The target was the Holliday junction resolvase from Candidatus Marsarchaeota.

Target sequence: MVNANKASRRKGWGYRKKKNPKNRNYVRGRAREYRVIRRLLKEGAVWVVRSYASHGPIDITAVFPDRVRLIQVKKEYLPPKERRELEGLALSFSAQNIQVEVWLSKNGRFQIEVIKPPRNS

Starting nanobody, numbered sequentially along its chain: EVQLVESGGGLVQPGGSLTLSCAASGFTSGIFLMAWYRQAPGKKRELVAGLSWSGSTYYMDSVKGRFTISRDNAKNSVYLQMNSLRAEDTAVYYCATLAYYSGSFSEVWGQGTLVTVSS

The two are predicted to dock like this:
């Protein structure tokens, strides 16, 4: 069980030991993300990549021919503090073909919202 | 903050091979994907190949079996081995990355390297 990849934090990208797959909350969250990934591929995403927790508030990156969608997947509710965080992220990309979205899982369905930058005008 | 240096483009005959390189430098610890895009004159930029932090790869259909993306973890670099090149592969090839560091995402593009496949 020794983690042979502890040096990988200092060497940049390209290596990551698998997260704990036996945690029930992790397993349920992964199932929701898989459903999101399947839908994105059906919608025309050419490549969909999962982030790990250290990659900030975004769970899924979906590359489309004309844009990139950065998606947080939540169960039922987006707390106001987390909304403000996503709005700040959206401001960072306002001049690029990058969209920030939240997908709320409710009653077996997703409610999808494109997160806008905070209003200044 | 992340910088990308591309190399390896050039003129090659149909059926030939080239290896493209993309070296990332700067604050590279948060890179979670690197990708190759290409753009031919008058056409939209398209994703050719990609490689994620977990080793997940992508290849567009027209290059599967001919192109191979790989990495050198110690150098934060990716390579695109292009075999059996065709005229339709002629394009400017761009390396791109998406990284998260210190509460920010960054998307960085290289300057591009020209690949010409011609008799």
């Amino acid at each position: 069980m020794v983690n042979a990849n502890k040096a990988s934090r200092r060497k940049g990208w390209g290596y990551r030991k698998k997260k704990n797959p036996k945690n029930r909350n992790y397993v349920r969250g992964r199932a929701r993300e898989y459903r999101v990934i399947r839908r994105l591929l059906k919608e025309g995403a050419v490549w969909v990549v999962r982030s790990y927790a250290s990659h900030g508030p975004i769970d899924i990156t979906a590359v489309f021919p004309d844009r990139v969608r950065l998606i947080q997947v939540k169960k039922e509710y987006l707390p106001p503090k987390e909304r403000r965080e996503l709005e700040g992220l959206a401001l960072s990309f306002s001049a690029q073909n990058i969209q920030v979205e939240v997908w709320l899982s409710k009653n077996g369905r997703f409610q999808i919202e494109v997160i806008k930058p905070p209003r200044n005008s | 903050e992340v910088q990308l240096v591309e190399s390896g483009g050039g003129l090659v005959q149909p059926g030939g091979s080239l290896t493209l390189s993309c070296a990332a430098s700067g604050f590279t610890s948060g890179i979670f994907l690197m990708a190759w895009y290409r753009q031919a004159p008058g056409k939209k930029r398209e994703l050719v190949a990609g490689l994620s932090w977990s080793g997940s790869t992508y290849y567009m259909d027209s290059v599967k079996g001919r192109f191979t993306i790989s990495r050198d973890n110690a150098k934060n670099s990716v390579y695109l081995q292009m075999n059996s090149l065709r005229a339709e592969d002629t394009a400017v090839y761009y390396c791109a990355t998406l990284a998260y560091y210190s509460g920010s995402f960054s998307e960085v593009w290289g300057q591009g390297t020209l690949v010409t496949v011609s008799s």

Every structure and every shift in binding described here was computed, not measured.

## Y58L

The binder carrying Y58L was predicted to fall far short of the running best, at this point the starting design. In the binder's CDR2, Y58 had rested against V46 and W47 on a target strand. With leucine there, the binder could no longer be placed with confidence. Leucine is still hydrophobic, so the loss suggests that this patch needed something more from tyrosine, perhaps its reach or its flat ring.

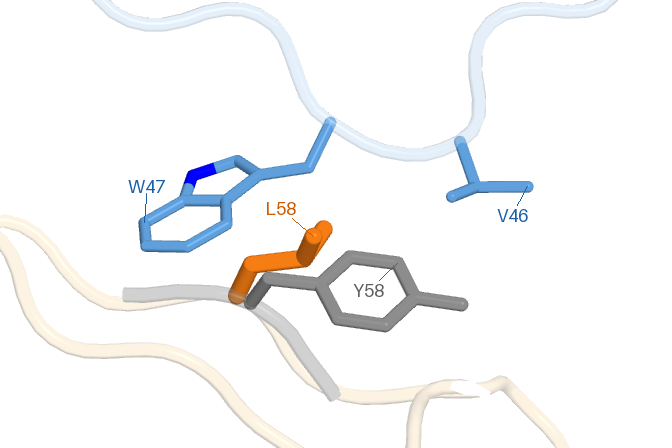
Y58L laid onto the earlier pose, with the old side chain in gray, the new one in orange and target V46 and W47 in blue. These views use one predicted model apiece and draw its polar contacts as dashes; the text goes by what most predictions agree on, which may be fewer bonds.

## G30Y

Set against the running best, G30Y was computed to be far worse. The glycine, in the binder's CDR1, had only grazed target H55, and the mutant had no reliable bound arrangement. A position with little contact need not be spare room: tyrosine may have crowded the interface, or the loop may have needed glycine's backbone freedom.

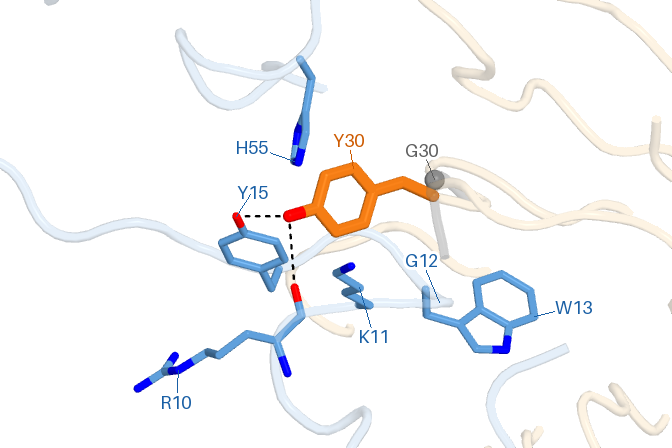
G30Y with target R10, K11, G12, W13, Y15 and H55.

## G50S

With G50S, the modelled interaction with the target was strongly disfavoured relative to the running best. Binder G50, in CDR2, had lain just within reach of target W47, and serine left the binding mode uncertain. One plausible reading is that even a small side chain took up space that the target's tryptophan needed.

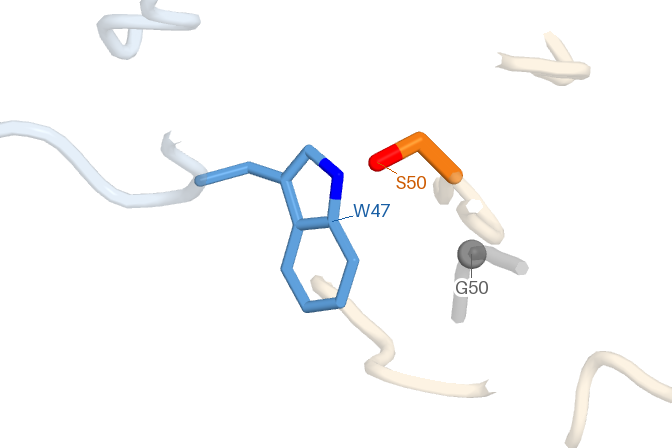
G50S beside target W47.

## T28H

The T28H mutant was predicted to bind about as strongly as the running best. The binder's CDR1 threonine had brushed target W13, while histidine found no lasting partner. Little seemed to be lost or gained at this edge of the interface, and T28 stayed.

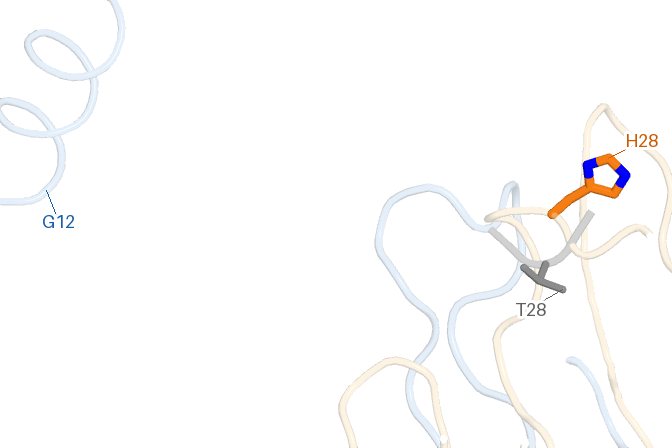
T28H with target G12.

## L33V

Within the binder, L33V decreased predicted affinity compared with the running best. L33, in CDR1, had leaned on target W47, whereas the valine mutant could not be positioned reliably. Valine is a carbon shorter and branches closer to the backbone, so it may have kept the greasy character without reaching the ring.

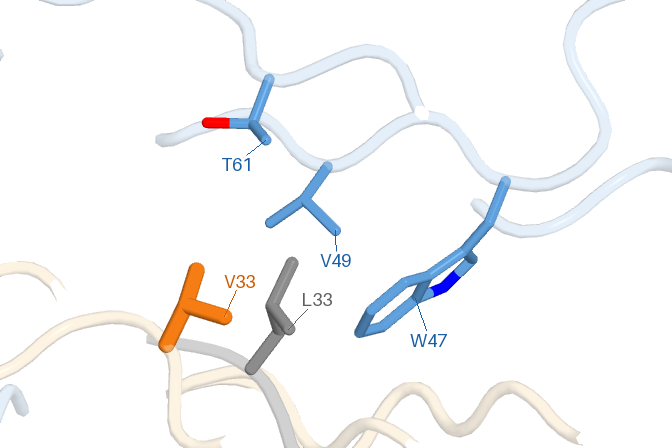
L33V with target W47, V49 and T61.

## F105Y

The F105Y mutant's predicted engagement with the target intensified beyond that of the running best. In the binder's CDR3, phenylalanine had nestled against target loop residue I58 and helix residues L89 and F93. Tyrosine kept those contacts, added target P57 and formed a hydrogen bond to the backbone of I58. The likely advantage was a ring that still fitted the hydrophobic patch, now bearing a hydroxyl with a polar partner nearby. F105Y was carried forward.

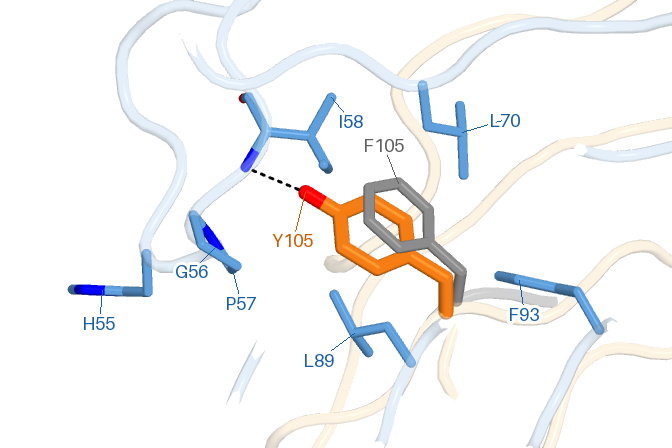
F105Y among target P57, I58, L89, F93 and their neighbours.

## S54D

The binder carrying S54D matched the running best in computed binding. Serine at this CDR2 position had made no consistent contact. Aspartate settled against target Y15, and binder Y105 picked up target G56. These additions brought no clear benefit, possibly because partly shielding a charge from water has its own cost. The change was not kept.

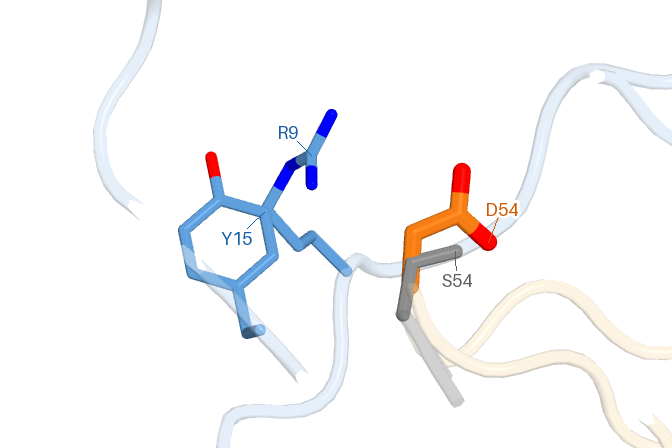
S54D with target R9 and Y15, the old binder laid onto the new pose.

## Y100R

Compared with the running best, Y100R came out worse in the prediction. The binder's CDR3 tyrosine had lain along the target loop of H55, G56 and P57, but arginine only skimmed H55 and G56. The binder also shifted, and its Y105 lost both the P57 contact and the hydrogen bond to target I58. That suggests Y100 had helped hold its fellow tyrosine in place.

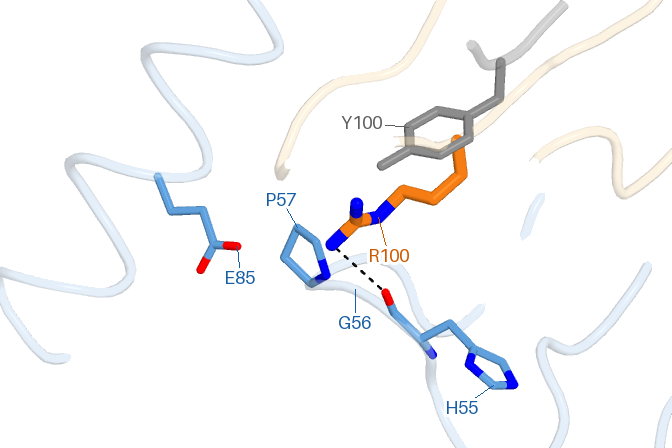
Y100R with target H55, G56, P57 and E85.

## Y100D

With Y100D, interaction was predicted to be heavily disfavoured against the running best. Where the binder's ring had covered target H55, G56 and P57, there was now no trustworthy placement of the binder at all. Short, charged and costly to remove from water, aspartate was probably a poor substitute for a broad aromatic surface.

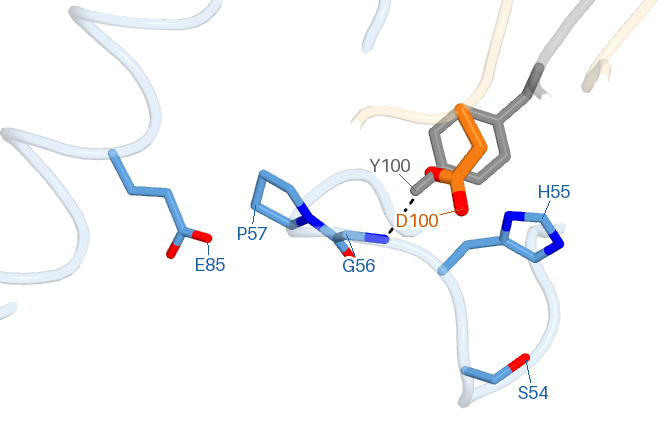
Y100D with target S54, H55, G56, P57 and E85.

## S52R

The S52R mutant was expected to bind much less strongly than the running best. Binder S52, in CDR2, had sat against V49 on a target strand, and with arginine no convincing complex emerged. A long, charged side chain may have been hard to accommodate where a small one had fitted against valine.

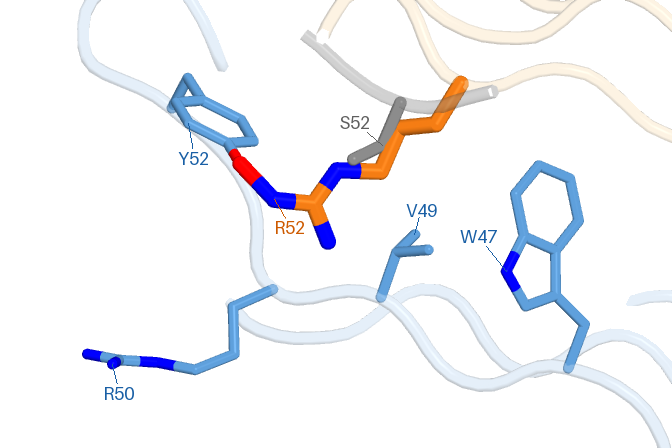
S52R with target W47, V49, R50 and Y52.

## Y100S

In the binder's CDR3, Y100S lowered computed affinity below that of the running best. Serine made a hydrogen bond to the backbone of target H55, but gave up tyrosine's packing across H55, G56 and P57. The new bond apparently could not repay the lost surface. F105Y, by contrast, had gained its hydrogen bond while keeping its ring.

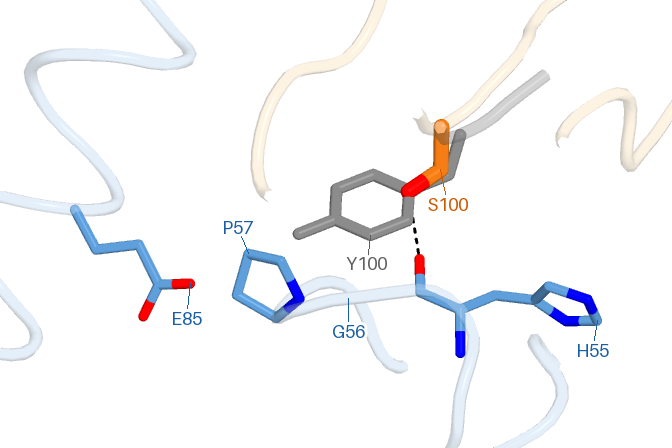
Y100S beside target H55, G56, P57 and E85.

## S52L

The S52L mutant's modelled engagement faded sharply from that of the running best. The binder's serine had fitted against target V49, but leucine, seemingly a natural partner for valine, left the complex unresolved. Since a charged and a hydrophobic replacement both fared so badly, size was the simplest shared explanation, though a role for the serine hydroxyl remained possible.

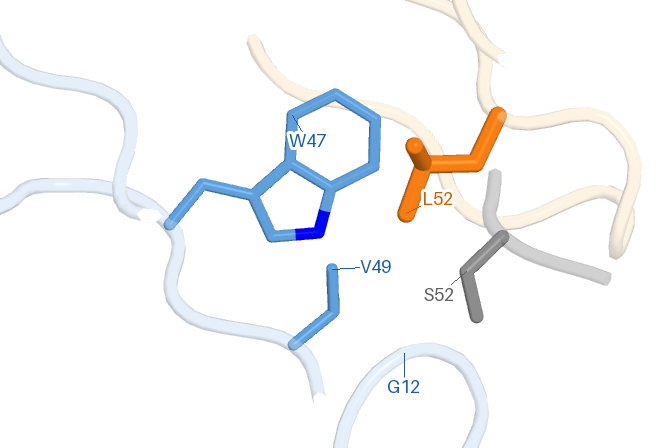
S52L with target G12, W47 and V49.

## Y105R

The binder carrying Y105R was predicted to underperform the running best. Its tyrosine had contacted target P57, I58, L89 and F93 and hydrogen-bonded to the I58 backbone, whereas arginine merely grazed target S92. The binder moved, bringing its L98 and E107 against target F93, but that did not make up the difference. A flexible, charged side chain seemed ill suited to this largely hydrophobic patch.

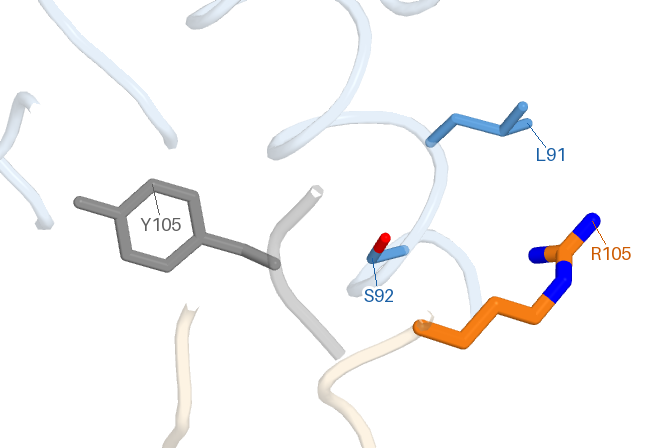
Y105R with target L91 and S92, the old binder laid onto the new pose.

## E107F

Set against the running best, E107F was computed to be better. In that reference design, the CDR3 glutamate had made only glancing contact with target Q96 and I98. Phenylalanine pressed against target F93 and I98, and binder L98 gained a contact with target T61. Trading a charge for a nonpolar ring probably let the binder cover more of the hydrophobic surface beside its Y105. E107F joined F105Y in the running best.

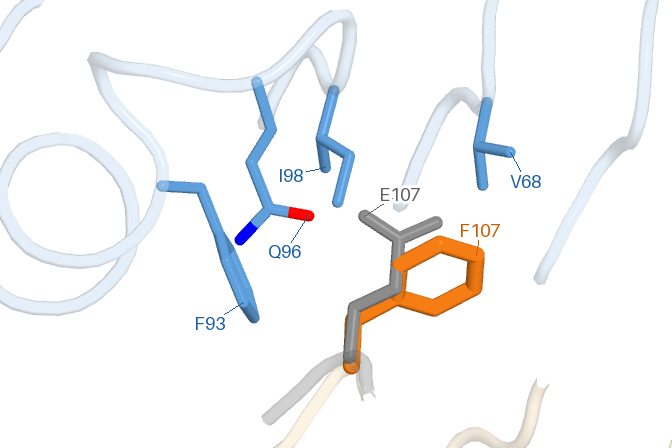
E107F with target V68, F93, Q96 and I98, the old binder laid onto the new pose.

## Y100G

With Y100G, predicted interaction was disfavoured relative to the running best. Removing the binder's side chain erased its packing on target H55, G56 and P57, and glycine held no stable contact of its own. Arginine, aspartate, serine and glycine had all fallen short here, which pointed to the missing ring as a common cause.

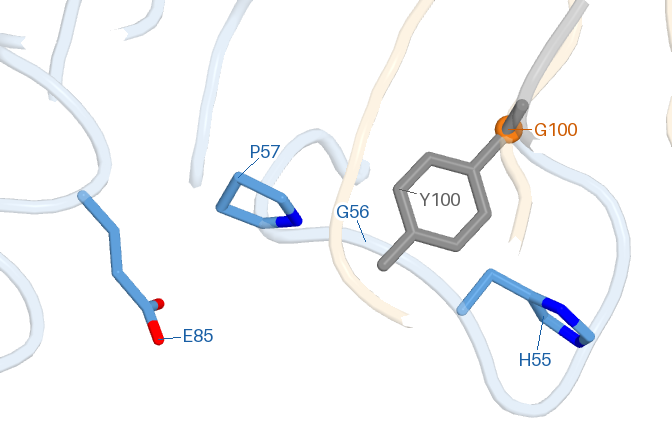
Y100G with target H55, G56, P57 and E85.

## W53M

The W53M mutant was expected to bind about as strongly as the running best. The binder's CDR2 tryptophan had hydrogen-bonded to the backbone of target R50 and rested on target S51 and Y52. Methionine lay against target Y15 instead. One set of contacts may have compensated for the other, but with no clear gain, W53 stayed.

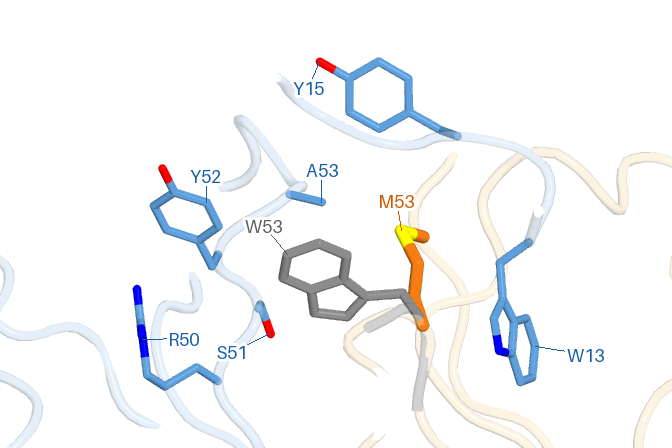
W53M with target W13, Y15, R50, S51, Y52 and A53.

## F32I

Within the binder's CDR1, F32I greatly increased predicted affinity over the running best. Phenylalanine had packed against target H55 and T61 in the starting design, but by now it only brushed those residues and S51. Isoleucine made just a light contact with target V49, and binder L33 lost its contact with target T61. These contacts did not explain the gain. A smaller side chain may have let the loop settle more comfortably, but that is conjecture. F32I was kept.

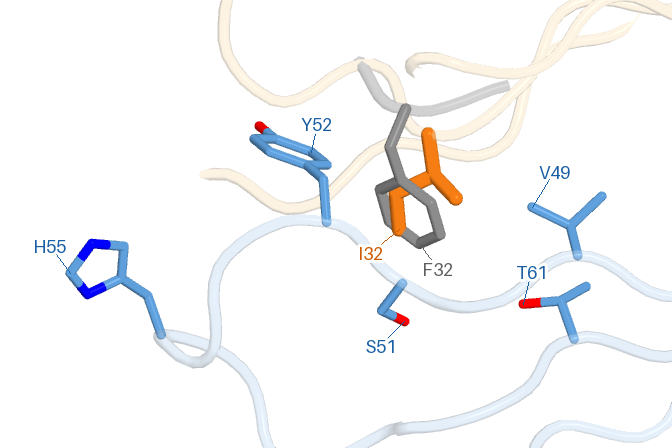
F32I with target V49, S51, Y52, H55 and T61.

## The design and its target

The best design overall carried F32I+F105Y+E107F. Its interface was modelled with confidence, and it was predicted to bind far better than the starting nanobody.

Final sequence: EVQLVESGGGLVQPGGSLTLSCAASGFTSGIILMAWYRQAPGKKRELVAGLSWSGSTYYMDSVKGRFTISRDNAKNSVYLQMNSLRAEDTAVYYCATLAYYSGSYSFVWGQGTLVTVSS

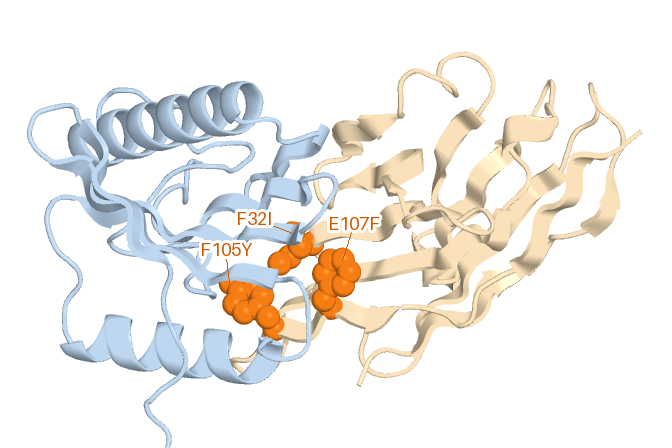
The whole complex, with the target in pale blue, the binder in pale orange and the side chains of F32I+F105Y+E107F as orange spheres.

So what did this target want? In CDR3, the predictions favoured aromatic rings: Y100 along the target's H55 to P57 loop, Y105 against target I58, L89 and F93 with a hydrogen bond to the I58 backbone, and F107 on target V68, F93 and I98. Binder L98 added a contact with target T61.

Around the strand bearing target V46, W47 and V49, they favoured hydrophobic cover from binder L33 and Y58, with framework L47 also in contact. Alongside these, they preferred small residues at binder positions 50 and 52 and, in CDR1, glycine over tyrosine at 30 and isoleucine over phenylalanine at 32. Binder positions 28, 53 and 54 each tolerated the one replacement tried.

The predictions argued against adding bulk at binder positions 30, 50 and 52, shortening L33, removing the rings at 58 and 100, and placing charges at 100, 105 or 107. They did not reward every new contact, and they favoured a new hydrogen bond when the packing around it was preserved.